# Reading a Protein Interface: One Methionine and Its Neighbours

A methionine on a surface helix is the centrepiece of this site. Its long, flexible, greasy side chain can serve as a landing pad for a binder, but charged residues sit close by, so grease alone may not be the whole answer. The target is a nuclear transport factor 2 family protein from Archangiaceae, and the binder is a minibinder of 89 residues.

All the structures here, and all the effects on binding, come from a prediction model; they are presumably sensible guesses, and nobody has measured them. Whether any of these designs really binds is unknown.

Target sequence: MSTADDKLAILEVMTSYFFALDALADPAALMSHYAPDAVWECYNYGEKEPALRFDSREQIEMVVAMEAAKPNPQLLRHHPSGTLFRELTATTAVTRTKVLVTAQHPEDPAPRVRNTATCEGRWSKLEQGWKLSQWTIFRDPAA

Starting binder sequence: MDEEERKKVKKAVKKFFEAVKKKEGLDEEELRKLLLKLAKELAAELPEDDDDDEEDWDFLLFMMNALYNKLMRIIKRNRRRRRRRRRRR

Backbone model:
């Protein structure tokens, strides 16, 4: 398997993950992007400790269920603008992706910028394909 | 959500925790259903204004995660205690 094939496969899964995050119509589909022992965390700008950290599948599932049940949800879009592969082996990878997130109430005439972030992905190649073993969001300052 | 509303959420979460930790025979699936119901009720009280939603939502996620972790530790401890009592008989 070539390095380019692995990179394309990871980018496809990441794109699928962003689509699933934006839609939140099917929590099981979103959860399928995570490895069994996945970690999700985020940091506010300049902070050394995570603002939120979920380090079990059950925690991530509960959060996904909460997000899917949010009343009056906005239309969210995650816009990646390129990905660096910091590490890549036959079975693991580390990515960094710049992400712009927009949000729109359906009644508004245009979307607004919600935030920007740098997202770090840690990936493992499993029997079912590449999966996220960790997703870390480094938030830029709030507007 | 202002500080007074956040105090109300914290109080509701604490009240829920105290009620649920006393329940006998609660399993993980039942706990998850109860927690999701609480989360929906608390989320329904959030203002619709976008500028406050992210901070309010992060606060709610933090509170629910802390609540889940505490209750799961209690459920797992109670299972071990029941197994030990059965063995010692």
């Amino acid at each position: 398997m070539s390095t380019a094939d692995d990179k394309l496969a990871i980018l496809e899964v990441m794109t699928s993950y962003f689509f699933a995050l934006d839609a939140l119509a099917d929590p099981a589909a979103l959860m399928s992007h995570y490895a069994p022992d996945a970690v999700w965390e985020c940091y506010n700008y300049g902070e050394k400790e995570p603002a939120l950290r979920f380090d079990s599948r059950e925690q991530i599932e509960m959060v996904v269920a909460m997000e899917a049940a949010k009343p009056n949800p906005q239309l969210l879009r995650h816009h990646p603008s390129g990905t660096l592969f910091r590490e890549l082996t036959a079975t693991t990878a580390v990515t960094r992706t710049k992400v712009l997130v927009t949000a729109q109430h359906p009644e508004d005439p245009a979307p607004r910028v919600r935030n920007t972030a740098t997202c770090e992905g840690r990936w493992s190649k499993l029997e079912q394909g590449w999966k996220l073993s960790q997703w870390t969001i480094f938030r830029d300052p709030a507007a | 959500m202002d500080e007074e509303e956040r105090k109300k959420v914290k109080k509701a979460v604490k009240k829920f925790f105290e009620a649920v930790k006393k329940k006998e025979g609660l399993d993980e699936e039942e706990l998850r259903k109860l927690l999701l119901k609480l989360a929906k009720e608390l989320a329904a009280e959030l203002p619709e204004d976008d500028d406050d939603d992210e901070e309010d939502w992060d606060f709610l996620l933090f509170m629910m995660n802390a609540l889940y972790n505490k209750l799961m530790r209690i459920i797992k401890r109670n299972r071990r205690r029941r197994r030990r009592r059965r063995r010692r008989r």

The methionine is the target's M66. Around it lie M62 and A65 on the same helix, the strand residues L52 and F54, and the charged residues E67, K70, R114 and R139. The starting binder covers this patch with two helices. From helix 2, L35, L36 and A39 face the methionines. From helix 3, W57, L60, L61 and M64 do the same, while E54 and D58 pair with target arginines. The loop between the helices reaches N72 and H105.

Each mutant below is built from the current lead, which at first is the starting design. Try to guess each answer before reading on.

## L35→A with E54→Y

What happens when helix 2 swaps a leucine for a much smaller alanine, while helix 3 swaps an acidic glutamate for an aromatic, uncharged tyrosine?

Result: predicted binding is weaker, and the current lead stays. In the lead, the binder's L35 packs against the target's M62, and E54 forms a salt bridge with R114. In the mutant, the model places neither new side chain with confidence. Alanine probably offers too little greasy surface to replace leucine, but the two substitutions came together and their shares can't be separated.

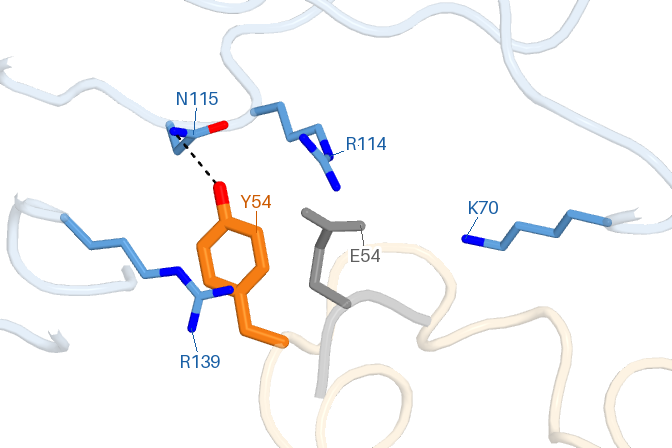
E54→Y on the binder, with the old side chain in gray, the new one in orange and the target's K70, R114, N115 and R139 in blue. These views use one predicted model apiece and draw its polar contacts as dashes; the discussion ignores those that don't recur across predictions.

## A44→F with E54→R

Now helix 2 gains a large aromatic ring at position 44, and E54 in helix 3 becomes an arginine, reversing its charge. Does the pair help or hurt?

Result: it does neither, as computed binding stays about level, and the lead is kept. A44 hardly reaches the target's P71, whereas F44 packs against it. R54 gives up the salt bridge with R114 and lies against R139, another positive charge. The new ring contact may offset the poor charge match, though the paired test can't confirm it.

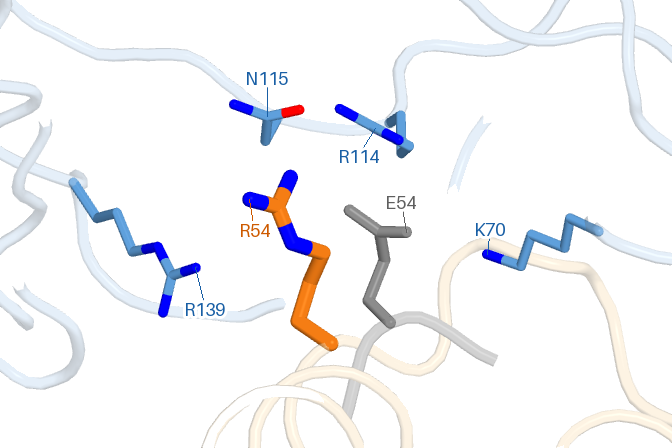
E54→R beside the target's K70, R114, N115 and R139.

## D58→N

This substitution stands alone. Asparagine is almost the same size as aspartate but carries no charge. Does that matter at position 58, in helix 3?

Result: the predicted effect is negative, and the lead is unchanged. D58 forms a salt bridge with the target's R139 and packs on L52; N58 keeps only faint contact with either. Because the shape hardly changes, the missing negative charge is the likely cause.

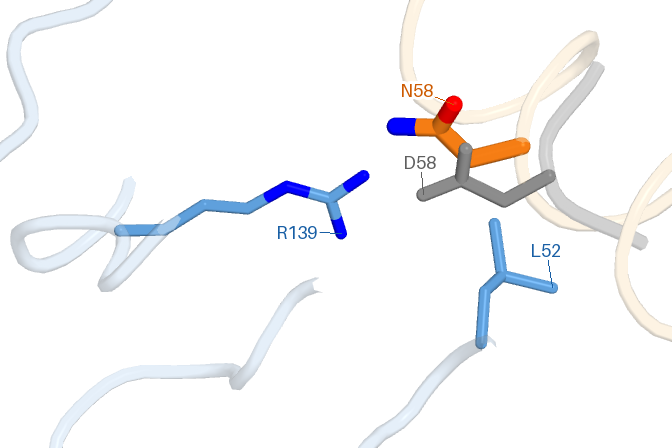
D58→N, shown with the target's L52 and R139.

## E48→L

In the loop between the helices, a charged glutamate gives way to a greasy leucine. Is that a loss?

Result: this one is predicted to be harmless, with no real change in binding, and the lead stays as it is. E48 has a hydrogen bond and packing contact with the target's N72. L48 loses both and only grazes K70. Elsewhere, though, the binder's D51 picks up a salt bridge with R112, which may make up for the loss.

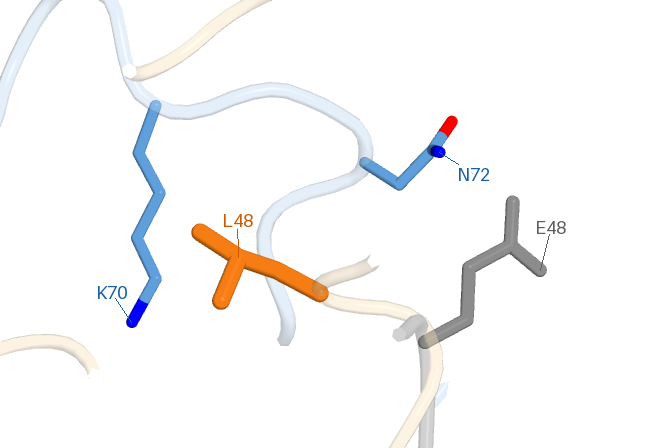
E48→L in the binder's loop, near the target's K70 and N72.

## W57→A with N65→V

Two positions in helix 3 change: the broad tryptophan at 57 shrinks to alanine, and the polar asparagine at 65 becomes a greasy valine. What would you expect?

Result: the mutant comes out behind in the prediction, so the lead holds. W57 packs on the target's M66, E67 and K70 and hydrogen-bonds to E67, while A57 has no lasting contact with the target. N65 trades its hydrogen bond to Q59 for simple packing, and keeps its contact with F54. The loss of the tryptophan's large surface looks like the heavier cost, but that is an inference from a paired test.

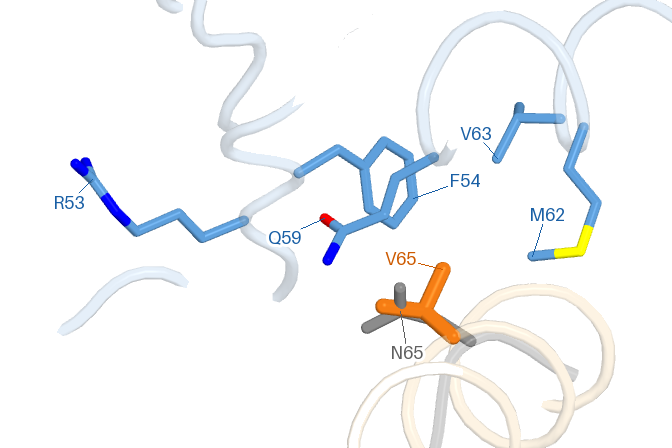
N65→V among the target's R53, F54, Q59, M62 and V63.

## R84→G

Near the end of the binder, in an arginine-rich stretch of helix 3, one arginine becomes glycine. Does the interface notice?

Result: computed binding is essentially unchanged, and the lead stays. Position 84 has no steady contact with the target before or after, so its charge probably has little to act on.

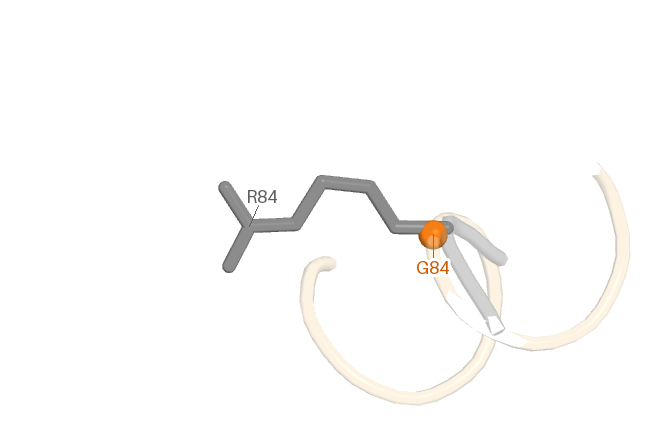
R84→G, at a position with no target residue close enough to be drawn.

## L35→K with A44→N

Helix 2 changes twice here: a greasy leucine becomes a charged lysine, and a small alanine becomes a polar asparagine. Can this helix take the extra polarity?

Result: predicted binding is much weaker, and the lead survives. L35's packing on the target's M62 is gone, as is A44's slight touch on P71, and the model is unsure where either new side chain goes. A charged lysine is probably a poor partner for a methionine, although A44→N could share the blame.

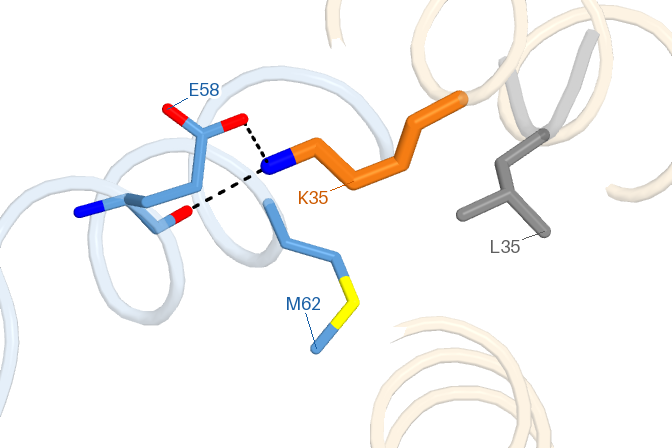
L35→K next to the target's E58 and M62.

## L36→V with L61→K

One leucine in helix 2 is trimmed to valine, and another, in helix 3, becomes a positively charged lysine. Is position 61 a place for charge?

Result: computed binding goes up by a large margin, and this mutant becomes the current lead. V36 still packs on the target's A65 and M66. K61 keeps the old contacts with L52, V63 and M66 and adds a salt bridge with E67. That new charge pairing is the likeliest source of the gain, but the two substitutions are not tested apart. Nearby, R32 now packs on M62, and W57 shifts from E67 towards P71.

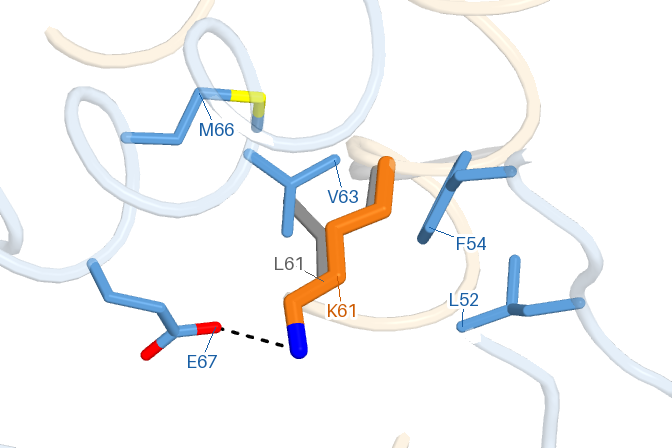
L61→K surrounded by the target's L52, F54, V63, M66 and E67.

## A44→N with E54→D

Position 44 gets the asparagine again, this time beside a gentle change at 54: aspartate keeps glutamate's charge on a shorter side chain. Is the charge enough?

Result: predicted binding is weaker, so the lead carries on unchanged. In this lead, E54 pairs with both R114 and R139; D54 pairs with K70 instead. The shorter side chain may explain the switch of partner. Position 44 has no steady contact either way, and the contacts alone don't settle which substitution costs more.

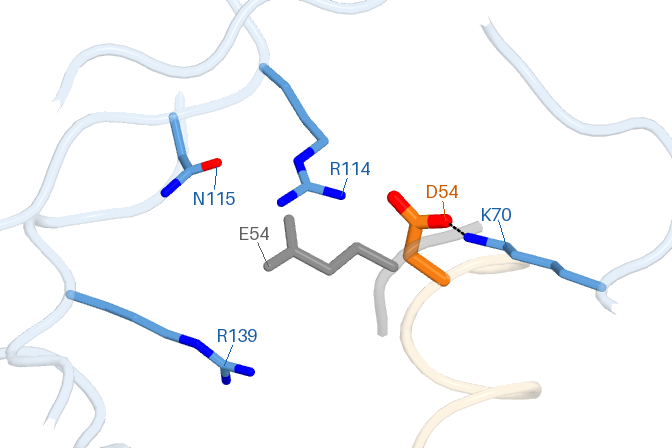
E54→D, with the target's K70, R114, N115 and R139.

## R32→Q with F62→L

In helix 2, a charged arginine becomes a neutral glutamine. In helix 3, an aromatic phenylalanine becomes a leucine. Are these mild swaps harmless?

Result: they are predicted to be harmful together, and the lead is kept. R32 has a salt bridge with the target's E61 and packs on M62. Q32 loses both, and its side chain hydrogen-bonds to the backbone of E58 instead. L62 actually packs better on L52 than F62 does. Losing touch with E61 is therefore a plausible cause, though V36, A43 and W57 also give up contacts.

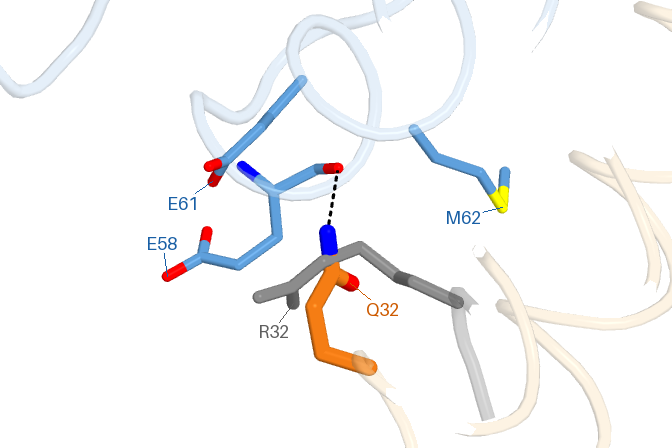
R32→Q with the target's E58, E61 and M62.

## W57→F with K61→Q

Helix 3 swaps tryptophan for a smaller aromatic ring and lysine for a neutral, polar glutamine. Is a near match good enough at each place?

Result: the mutant falls far behind in the prediction, and the lead remains. W57 packs on the target's M66, K70 and P71, and K61 holds its salt bridge with E67. Neither replacement is placed with confidence. Glutamine has no charge to offer E67, which probably hurts, but the smaller ring at 57 may matter as well.

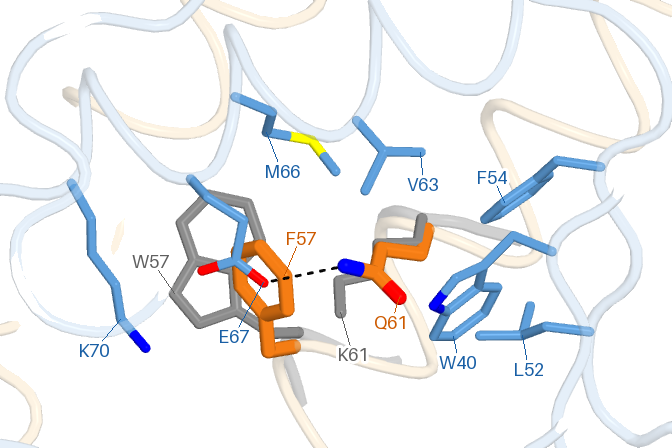
W57→F and K61→Q near the target's W40, L52, F54, V63, M66, E67 and K70.

## A39→G

Here a single methyl group disappears from helix 2, right where the helix faces M66. Can so small a change count?

Result: yes, and computed binding goes down sharply, so the lead stays. A39 packs on the target's M66, and G39 scarcely meets it. A43 and W57 also let go of P71, and K61 no longer packs on M66. Less surface against M66 may be part of the cause, but the contacts don't account for so large a drop with any certainty.

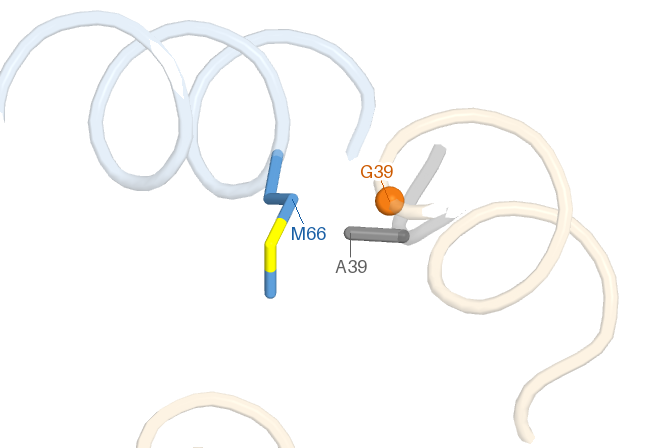
A39→G beside the target's M66, with the old binder laid onto the new pose.

## R32→H with D51→P

Position 32 in helix 2 is tried with histidine, an aromatic ring that can carry a positive charge. In the loop, an acidic aspartate becomes a rigid proline. What now?

Result: predicted binding is stronger, and this mutant takes over as the current lead. R32's salt bridge with E61 gives way to packing on E58 and E61. P51 packs on the target's Q74, where D51 had only a slight contact with R112. Helix 2 also changes partners: V36 moves to M62, K40 gains A65 and A43 gains M66, while L35 leaves M62. Histidine, unlike glutamine, stays in touch with E61, which may help, but P51 could equally be responsible.

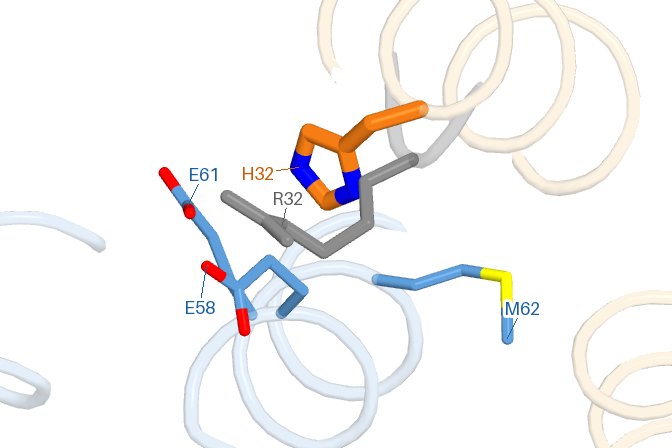
R32→H by the target's E58, E61 and M62, with the old binder laid onto the new pose.

## K61→F with M64→F

Two phenylalanines enter helix 3, replacing a charged lysine and a flexible methionine. Does more grease suit a site built around methionines?

Result: the predicted effect is strongly negative, and the lead is retained. Contacts are not scarce: F61 packs on L52, F54, V63, M66 and E67, and F64 packs on both M62 and M66. What is missing is K61's salt bridge with the target's E67, a likely reason for the fall, though M64→F is not tested alone.

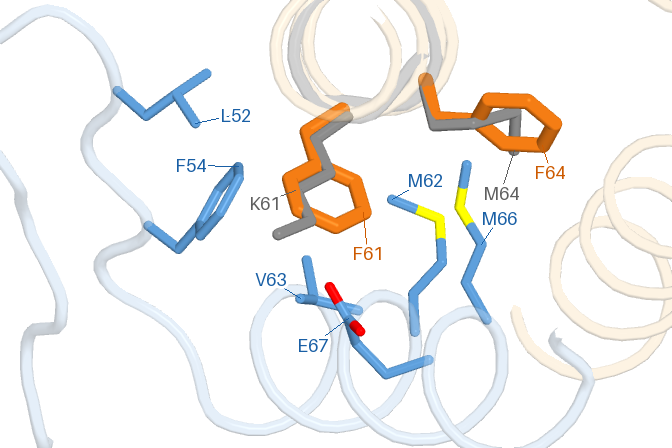
K61→F and M64→F among the target's L52, F54, M62, V63, M66 and E67.

## A39→G, in the newer lead

The same substitution returns, but the binder around it now carries H32 and P51. Should the answer be the same?

Result: this time the mutant comes out ahead in the prediction and becomes the current lead. As before, G39 scarcely meets the target's M66, and K61 stops packing there. But M64 now packs on M66 and F62 on L52, while Y68 leaves E58. The value of glycine seems to depend on its surroundings; the contacts don't show why the outcome reverses.

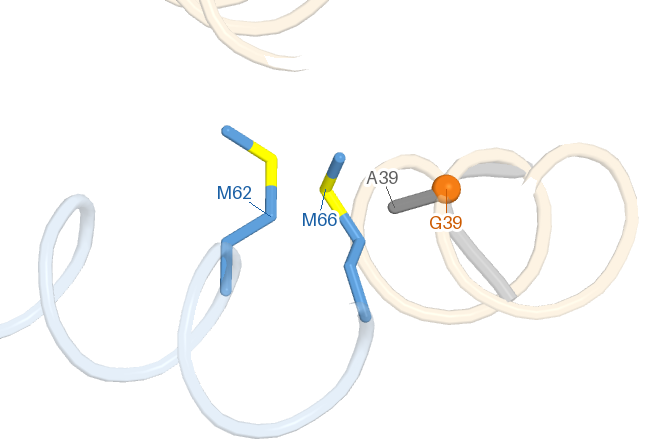
A39→G in the newer background, with the target's M62 and M66.

## D49→Y with W57→M

In the loop, an acidic aspartate becomes a tyrosine. In helix 3, tryptophan becomes a flexible methionine. Can these take over the old roles?

Result: predicted binding is much weaker, and the lead is not replaced. D49 has a salt bridge with the target's K70. Y49 packs on K70 and hydrogen-bonds to it through its own backbone, but has no negative charge to pair with it. W57 packs on K70, while M57 only skims M66 and E67. The lost charge pairing and the lost aromatic surface are both plausible causes, and this test can't rank them.

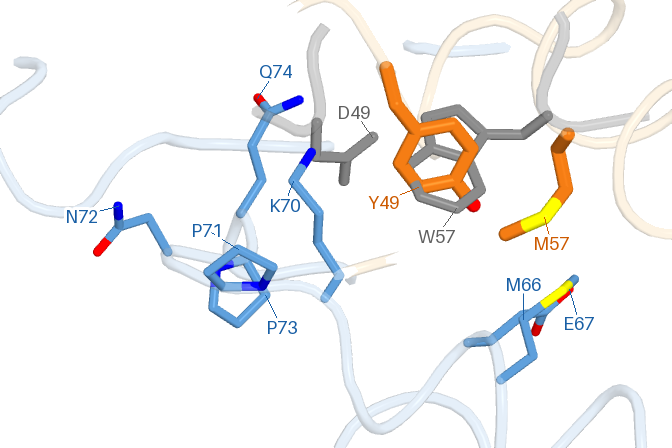
D49→Y and W57→M with the target's M66, E67, K70, P71, N72, P73 and Q74.

## The overall best design

The overall best is the lead that gained G39. It differs from the starting design by R32→H, L36→V, A39→G, D51→P and L61→K, and its predicted binding is far stronger than the start's.

Final binder sequence: MDEEERKKVKKAVKKFFEAVKKKEGLDEEELHKLLVKLGKELAAELPEDDPDDEEDWDFLKFMMNALYNKLMRIIKRNRRRRRRRRRRR

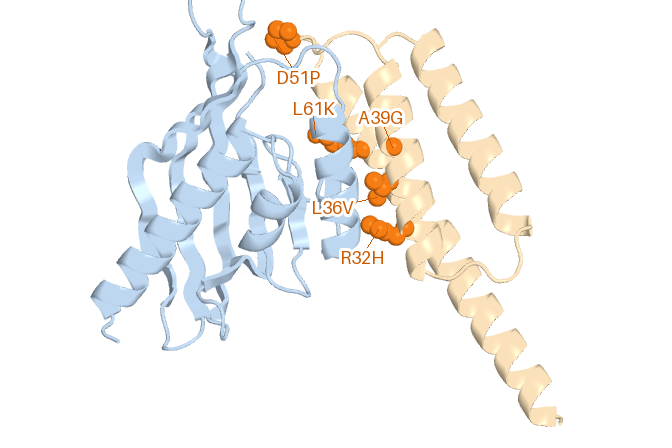
The whole final complex, with the target in pale blue, the binder in pale orange and the side chains that differ from the start as orange spheres.

## What this target wants from a binder

The predictions favor a mix of greasy contact and well-placed charge. The clearest single lesson is at binder position 58, where a negative charge facing the target's R139 is favored and its neutral look-alike is not. At position 61, a lysine that can pair with E67 is favored over leucine, glutamine and phenylalanine, although each of those comparisons includes a second substitution.

Position 57 favors tryptophan: alanine, phenylalanine and methionine all come with weaker predictions, again always in company. At 35, both alanine and lysine arrive with losses, so replacing that leucine looks risky. At 32, histidine fares well and glutamine poorly, each alongside another change.

In the loop, D49 is best left acidic opposite K70, with the doubt of a paired test. Position 48 is tolerant, and P51 belongs to a favorable pair. At 54, glutamate remains in the best design, but the evidence is mixed: even arginine came out level in one pairing. Glycine at 39 is favored only in the later background, so a substitution that fails once may deserve another try after its neighbours change.

What to avoid is losing the negative charge at 58, trading the charge at 61 for more grease, and shrinking the tryptophan at 57. Position 84, away from the interface, has little to offer. Other contacts, such as K40 with A65 and A69, L60 with M66, and N69 with Q59, are present in the final model but were never tested by substitution, so their importance remains open.